The target is a nucleotidyltransferase domain-containing protein from Bacillota, and the chain used here may be only one domain of it. The site joins the edge of a β-sheet to neighbouring helices and loops, and its binder is a 126-residue nanobody. Nothing here has been measured: the structures and the effects on binding are all computed.

Target sequence: MNDNMIQELLYGLNTIYGTVLLQVILYGSVARNTNTSESDIDIAVILDTINTKDYEEPLLDFIVDMNLKYDRVFSIIDIKVSDFIKWENTLPFFKNVKKDGVVLWKAA

Starting nanobody sequence: QVQLVESGGGLVQAGDSLRLSCAASGRTDTIELMAWFRQAPGKEREFVAAIIWSDGSTYYADSVRGRFTISKDNAKNTVNLRMNSLKSEDTAIYYCAAPTPDLPRDSDDIDELYYWGQGTQVTVSS

Predicted complex (target, then binder):
Amino acid sequence: MNDNMIQELLYGLNTIYGTVLLQVILYGSVARNTNTSESDIDIAVILDTINTKDYEEPLLDFIVDMNLKYDRVFSIIDIKVSDFIKWENTLPFFKNVKKDGVVLWKAA
Amino acid sequence: QVQLVESGGGLVQAGDSLRLSCAASGRTDTIELMAWFRQAPGKEREFVAAIIWSDGSTYYADSVRGRFTISKDNAKNTVNLRMNSLKSEDTAIYYCAAPTPDLPRDSDDIDELYYWGQGTQVTVSS
Repeated sequence: MNDNMIQELLYGLNTIYGTVLLQVILYGSVARNTNTSESDIDIAVILDTINTKDYEEPLLDFIVDMNLKYDRVFSIIDIKVSDFIKWENTLPFFKNVKKDGVVLWKAA
Repeated sequence: QVQLVESGGGLVQAGDSLRLSCAASGRTDTIELMAWFRQAPGKEREFVAAIIWSDGSTYYADSVRGRFTISKDNAKNTVNLRMNSLKSEDTAIYYCAAPTPDLPRDSDDIDELYYWGQGTQVTVSS
């Protein structure tokens, strides 16, 4: 991933989520440096909200725009912070995000 | 103590759909999450999907996202996995699981983290 791509990703996610966005985490093969040029870009967003449904449509629109612009596949998964904390050692998906993840952005 | 019983497995063709069910009994008031795992021959058991009992939030492994749907029926303490667009790589024993409330500290062993069902075989032929 290059710096322009990262900045556009972070700007878009901050626009979509606003103050509920707590962290943006890159994970998967790109975060491990085991990726190919055809690897998905796996992103976990950690949110302080009880309802992710409000963000589904703008997130999907943003993913489509990013995929078309960069000719890549972004896989962006939102996770409630309460679920991430409670199940971080239990759900293998959350363990993998915690283990392999690179924090791209964190709220103050 | 929670007991979990899976059903709905079988032999299907690639492209078919299948619906798995898991019925929970015993101390079902202690269930906060239910999950599906699967284990293909010669591979480690892998996470498939989970549903948070309180609000219905769902989480999926990347390999099944968009094809599989986890859902729950609170009245029957039942979790379902609807599997669409099945592929040969989906062939596995599918296990229902619920986290144990009194986990040993520092356990990385998924067999200790969960109560497990007996599993149900799904075979997808080409």

Residues are numbered sequentially along each chain, without an antibody numbering scheme. The target presents a hydrophobic patch of Trp87, Leu91, Pro92, Phe93 and Phe94, beside a strand carrying Ile77, Asp78, Ile79 and Lys80. Asp83, Lys86, Asn89 and Thr90 add polar groups nearby. In the starting model, the nanobody's CDR2 faces the strand and Asp83, CDR1 and CDR3 meet around Trp87, and framework residues cover Pro92.

Each candidate is made from the reference, the best design up to that point, and compared with it. The starting nanobody is the first reference.

## Candidate 1: L33I + Y59M

L33I + Y59M comes out far behind in the prediction. In the reference, Leu33 of CDR1 rests on the target's Trp87 and Leu91. Tyr59 of CDR2 lies against the target's Ile79, Asp83 and Phe94 and hydrogen-bonds to Asp83. Isoleucine branches closer to the backbone, and methionine has neither ring nor hydroxyl. The candidate cannot be placed reliably on the target, and the two effects cannot be separated.

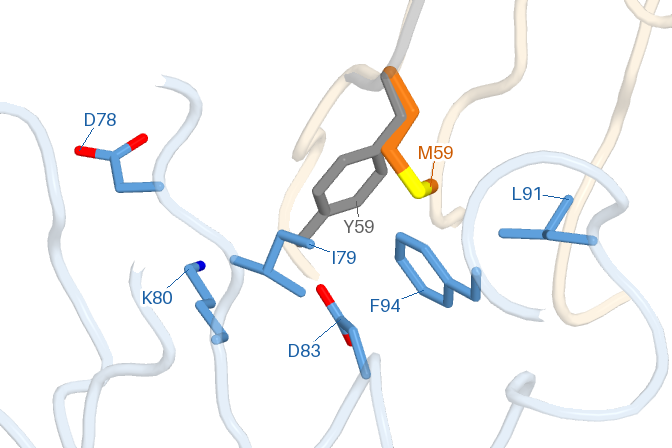
Y59M, laid onto the reference pose, with the old side chain in gray, the new one in orange and target residues including Ile79, Asp83 and Phe94 in blue. Dashes in these pictures mark polar contacts in a single prediction; the text follows the consensus of the predictions, so the two can differ.

## Candidate 2: I52T

With I52T, predicted binding is weaker. Ile52 of CDR2 sits against the target's Asp83. Threonine keeps the branched shape but is smaller and more polar, and no dependable binding arrangement emerges. Nonpolar bulk may be more useful here than a hydroxyl, even beside an acid.

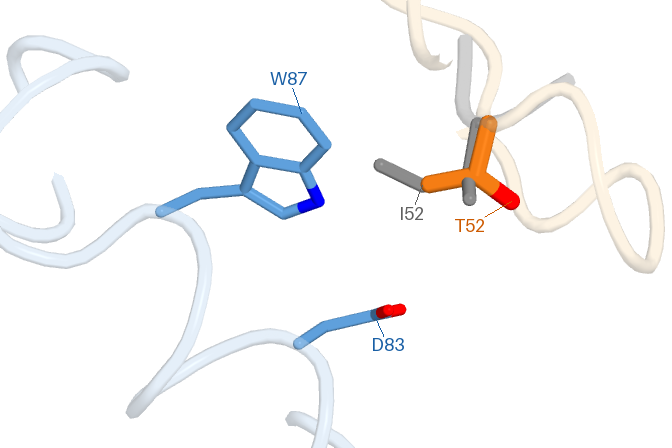
I52T with the target's Asp83 and Trp87.

## Candidate 3: S57F + P99F

S57F + P99F gives a much poorer predicted binder. Ser57 of CDR2 hydrogen-bonds to the target's Lys80, while Pro99 of CDR3 touches the target's Trp87 and Thr90. Phenylalanine removes the hydroxyl at one position and adds considerable bulk at both. The modelled complex becomes uncertain, and either ring could be responsible.

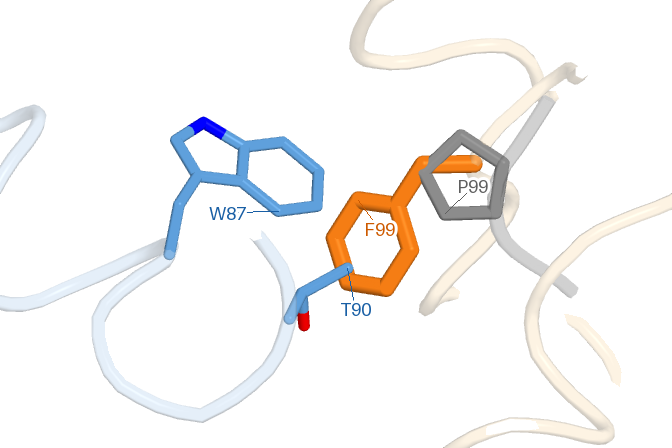
P99F, laid onto the reference pose, with the target's Trp87 and Thr90.

## Candidate 4: Y59L

Predicted binding is far weaker with Y59L alone. Leucine remains hydrophobic, but it cannot make tyrosine's hydrogen bond to the target's Asp83 and has less reach toward Ile79 and Phe94. No convincing pose is found, which suggests that hydrophobicity alone is not enough at this CDR2 position.

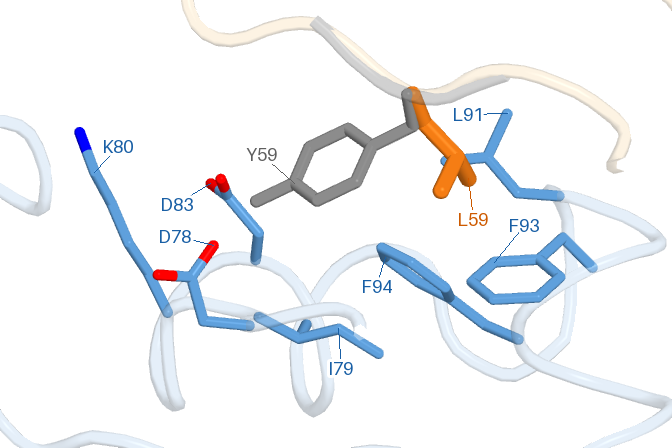
Y59L, laid onto the reference pose, among target residues including Ile79, Asp83 and Phe94.

## Candidate 5: A50F

A50F falls behind the reference in the prediction. Ala50 of CDR2 only grazes the target's Leu91, so a larger side chain could in principle reach further into the hydrophobic patch. With phenylalanine, however, the nanobody's placement is in doubt, perhaps because the ring needs more room than is available.

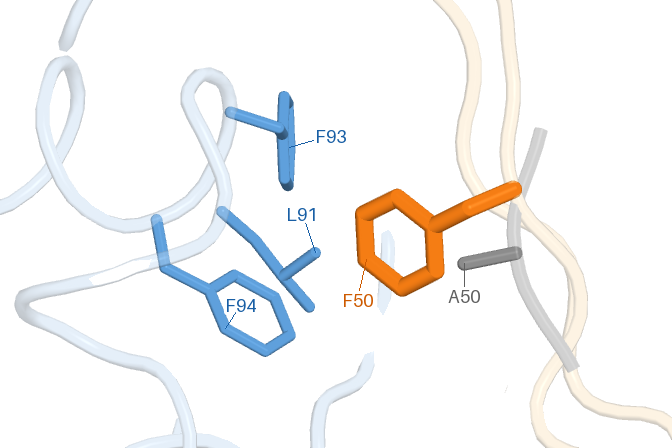
A50F with the target's Leu91, Phe93 and Phe94.

## Candidate 6: E32S + L113F

The pair E32S + L113F weakens predicted binding greatly. Glu32 of CDR1 forms a salt bridge with the target's Lys86 and leans on Trp87, whereas Leu113 of CDR3 just brushes the target's Asn89. Serine is too short and lacks the charge to do Glu32's job. That is a plausible cause, but the pose is unreliable and the added ring may contribute.

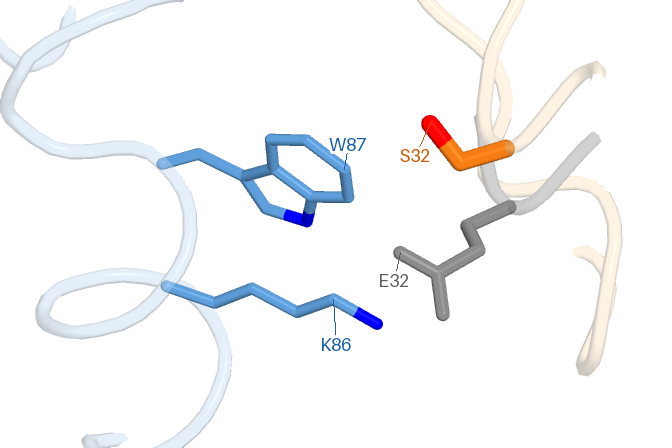
E32S with the target's Lys86 and Trp87.

## Candidate 7: P99A

P99A comes out ahead in the prediction and becomes the reference. Ala99 still touches the target's Trp87 but gives up proline's contact with Thr90. The nanobody's Phe47 and Ala50 now settle against the target's Leu91. Its Asp108 loses a salt bridge to the target's Lys95, and its Arg105 approaches the like-charged Lys86 of the target. A smaller, less constrained residue in CDR3 may let the nanobody seat better on the hydrophobic patch.

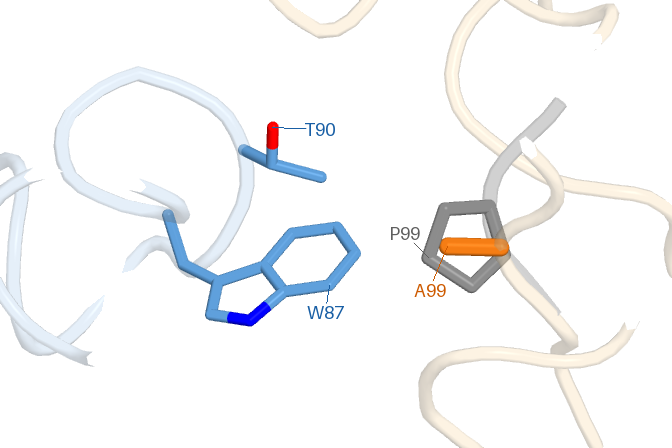
P99A with the target's Trp87 and Thr90.

## Candidate 8: S57K

S57K makes a much better predicted binder and is carried forward alongside P99A. In place of serine's hydrogen bond to the target's Lys80, Lys57 forms a salt bridge with the target's Asp78 and a hydrogen bond to its backbone. A long, positive side chain suits a strand edge offering both a carboxylate and a carbonyl, which probably explains the gain. Nearby, the nanobody's Tyr59 trades packing on the target's Asp83 for Phe93, and its Ile52 leaves the target's Trp87.

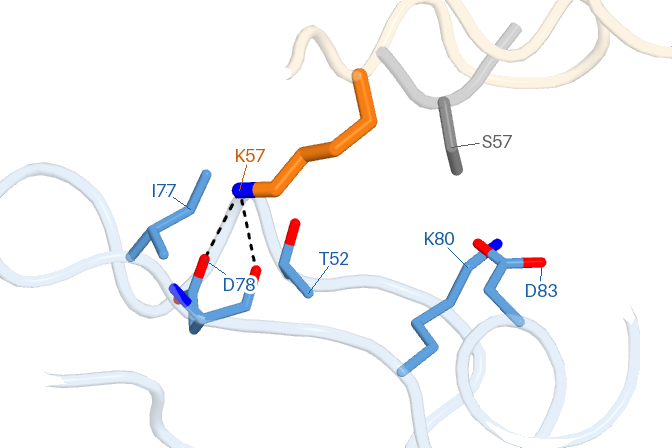
S57K with target residues including Ile77, Asp78, Lys80 and Asp83.

## Candidate 9: R105K

The conservative R105K is a poorer predicted binder. Arg105 of CDR3 lies against the target's Lys86 despite their like charges. Lys105 keeps that contact without the close approach of charges, and also reaches Trp87. These seemingly favorable changes do not account for the outcome.

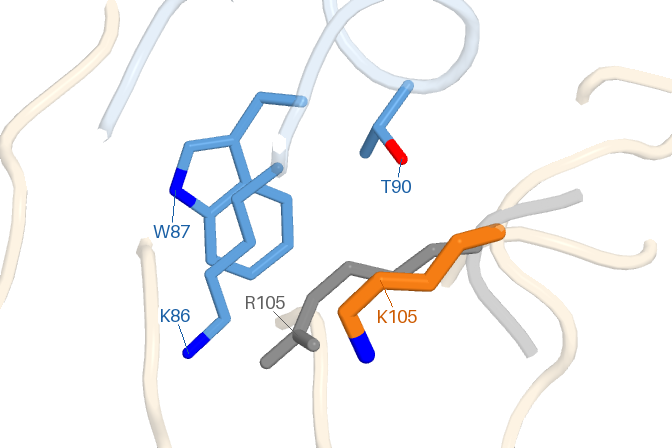
R105K with the target's Lys86, Trp87 and Thr90.

## Candidate 10: A50F

On the present reference, A50F again gives weaker predicted binding. This time the ring can be placed, extending alanine's light touch on the target's Leu91 into packing against Leu91, Phe93 and Phe94. The nanobody's Tyr114 also reaches Leu91, but its framework Phe47 loses hold of that residue. The new ring seems to displace existing packing as much as add to it.

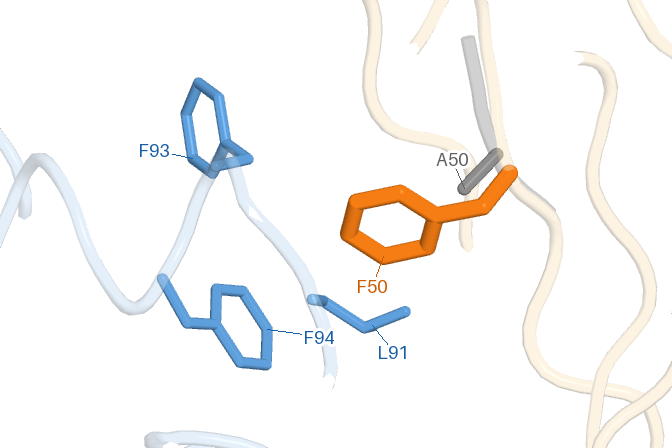
A50F with the target's Leu91, Phe93 and Phe94.

## Candidate 11: E32Y + Y59V

E32Y + Y59V lands far behind in the prediction, with no trustworthy pose. Tyrosine at position 32 cannot preserve the salt bridge to the target's Lys86. The nanobody's Tyr59 by now spans the target's Ile77, Ile79, Leu91, Phe93 and Phe94, a surface that valine is probably too short to cover. Either loss could underlie the result.

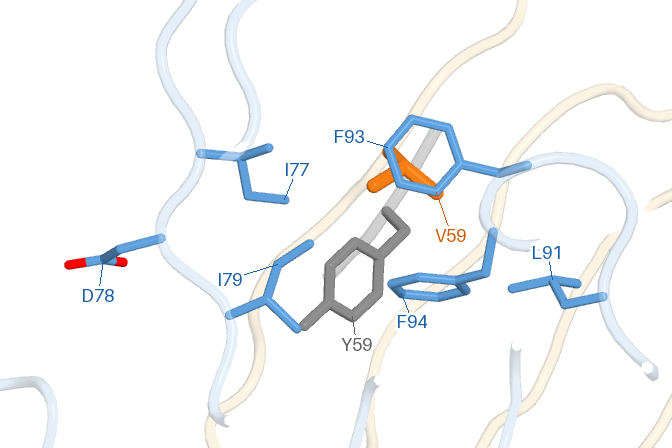
Y59V with target residues including Ile77, Ile79, Leu91, Phe93 and Phe94.

## Candidate 12: Y59W

With Y59W, predicted binding is much weaker. Tryptophan touches the same target residues as tyrosine: Ile77, Ile79, Leu91, Phe93 and Phe94. Elsewhere, the nanobody's Leu113 loses contact with the target's Thr90, while its Asp62 moves away from the like-charged Asp42 of the target. The contacts hardly explain so large a drop, though the wider ring may fit less comfortably.

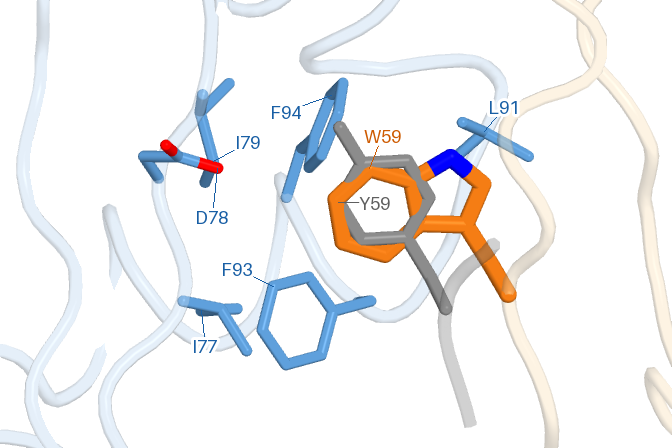
Y59W with target residues including Ile77, Ile79, Leu91, Phe93 and Phe94.

## Candidate 13: T58V

T58V yields a poorer predicted binder. Thr58 of CDR2 makes only marginal contact with the target's Ile77, and Val58 has no consistent partner. Its neighbours Lys57 and Tyr59 gain contacts with the target's Lys80, while the nanobody's Leu113 leaves the target's Thr90. The threonine hydroxyl may help shape CDR2, but the contacts offer no clear cause.

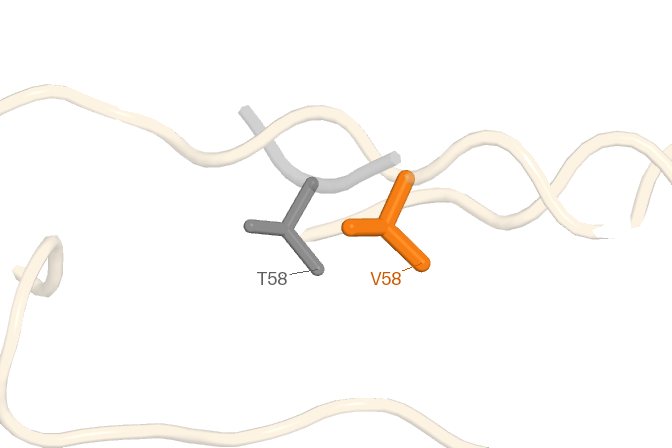
T58V, with no target residue close enough to be drawn.

## Candidate 14: K57A

K57A puts the nanobody far behind in the prediction. Both the salt bridge and the backbone hydrogen bond to the target's Asp78 disappear, and Ala57 merely skims Asp83. Together with S57K, this supports the inference that lysine's reach and charge are what this position contributes.

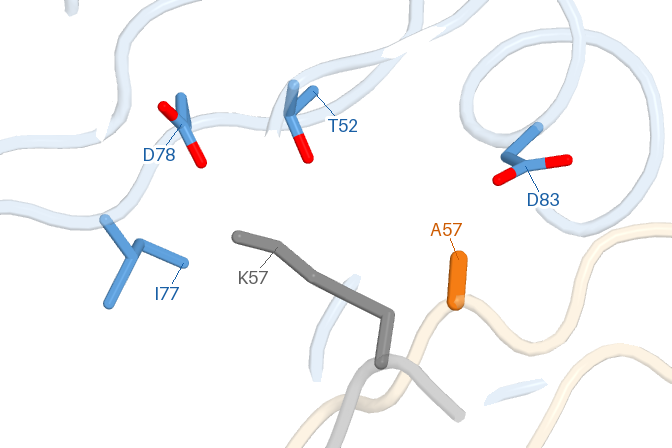
K57A with the target's Thr52, Ile77, Asp78 and Asp83.

## Candidate 15: R105E

The charge reversal R105E weakens predicted binding. An acid might be expected to pair with the target's Lys86, but Glu105 forms no such bridge. It loses arginine's packing there and makes a backbone-mediated hydrogen bond with the target's Asn89, while the nanobody's Leu113 loses the target's Thr90. Since lysine also trails, arginine's shape may matter more than the nearby like charge.

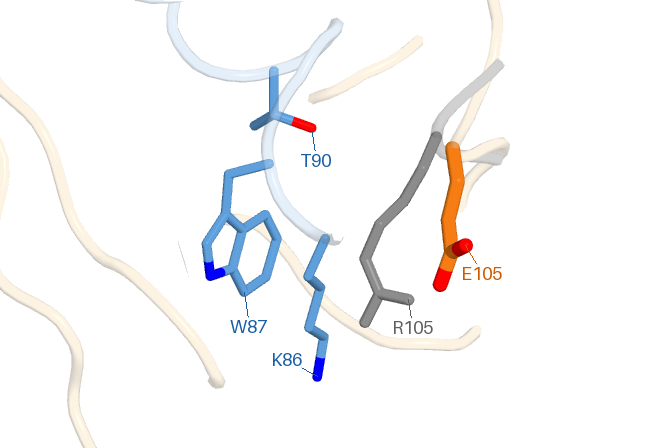
R105E with the target's Lys86, Trp87 and Thr90.

## Candidate 16: Y59M + L113A

Y59M + L113A comes out about level in the prediction, so the reference stays. Met59 retains the target's Leu91, Phe93 and Phe94 but lets go of Ile77 and Ile79, and the nanobody's Lys57 picks up Ile77. Ala113 touches the target's Thr90 as leucine does. Flexible methionine therefore appears tolerable in this setting, unlike in candidate 1, though the reference and the accompanying substitution both differ.

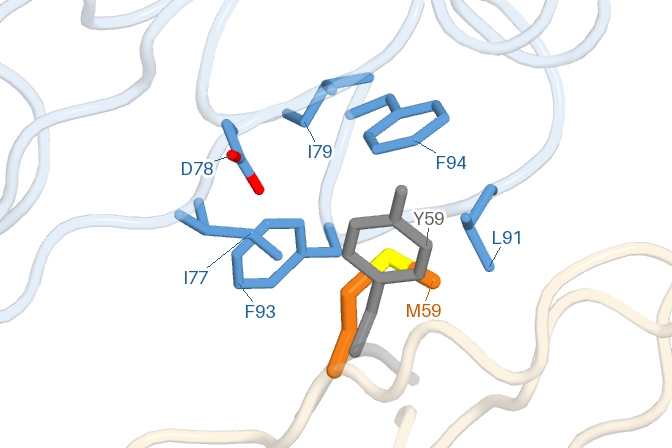
Y59M with target residues including Ile77, Ile79, Leu91, Phe93 and Phe94.

## Candidate 17: L33F + D106Q

L33F + D106Q gives stronger predicted binding and becomes the reference. Phe33 of CDR1 keeps leucine's contacts with the target's Trp87 and Leu91 and extends to Thr90. In CDR3, the longer, neutral Gln106 lies against the target's Asn89, which aspartate scarcely reaches.

The target's Trp87 gains a hydrogen bond from the nanobody's Glu32 and packing from its Ile52, while losing Ala99. Ile52 leaves the target's Asp83, and the charge of the nanobody's Arg105 no longer crowds that of the target's Lys86. Fuller coverage of the Trp87 region is a likely reason for the gain, but neither substitution can be credited alone.

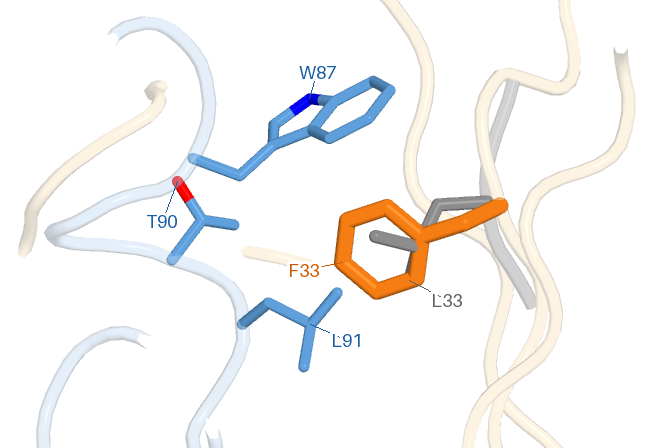
L33F with the target's Trp87, Thr90 and Leu91.

## The resulting design

Candidate 17 is the best design overall. It carries L33F + S57K + P99A + D106Q, is a far better predicted binder than the starting nanobody, and has a confidently modelled interface.

Final nanobody sequence: QVQLVESGGGLVQAGDSLRLSCAASGRTDTIEFMAWFRQAPGKEREFVAAIIWSDGKTYYADSVRGRFTISKDNAKNTVNLRMNSLKSEDTAIYYCAAATPDLPRQSDDIDELYYWGQGTQVTVSS

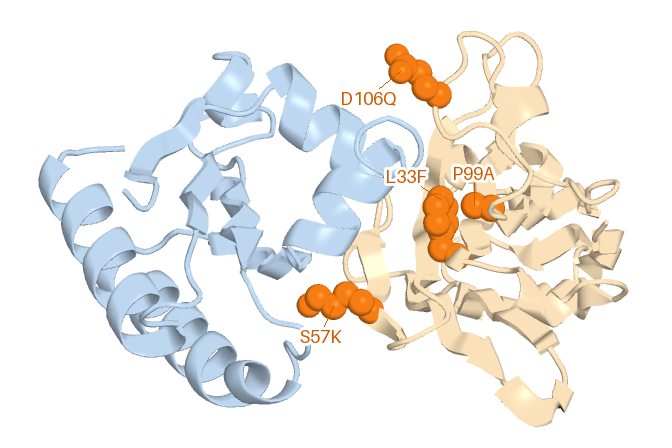
The final complex, with the target in pale blue, the nanobody in pale orange and the side chains that differ from the start as orange spheres.

## What the target asks of a binder

The predictions favor a close nonpolar fit over the target's hydrophobic patch. In the final model, the nanobody's Phe33 and Ile52 cover Trp87, its Phe37 and Phe47 cover Pro92, and its Tyr59 spans Ile77, Phe93 and Phe94. Small residues are preferred at binder positions 50 and 99. Tyrosine is the safest choice at 59, with methionine tolerated in one combination.

Around that patch, the predictions favor well-placed charges, most clearly lysine at binder position 57 against the target's Asp78. The final model also pairs the nanobody's Glu32 with the target's Lys86, its Asp55 with Lys80, and its Arg65 with Asp40 and Asp42, although none of these bridges is tested alone. In CDR3, Arg105 and Tyr114 hydrogen-bond to the target's Thr90, and Gln106 rests on its Asn89.

The predictions argue against phenylalanine at binder position 50, threonine at 52, a short side chain at 57, valine at 58, leucine or tryptophan at 59, and lysine or glutamate at 105. On this surface, neither extra contacts nor the removal of a like-charge pair is enough to ensure stronger predicted binding.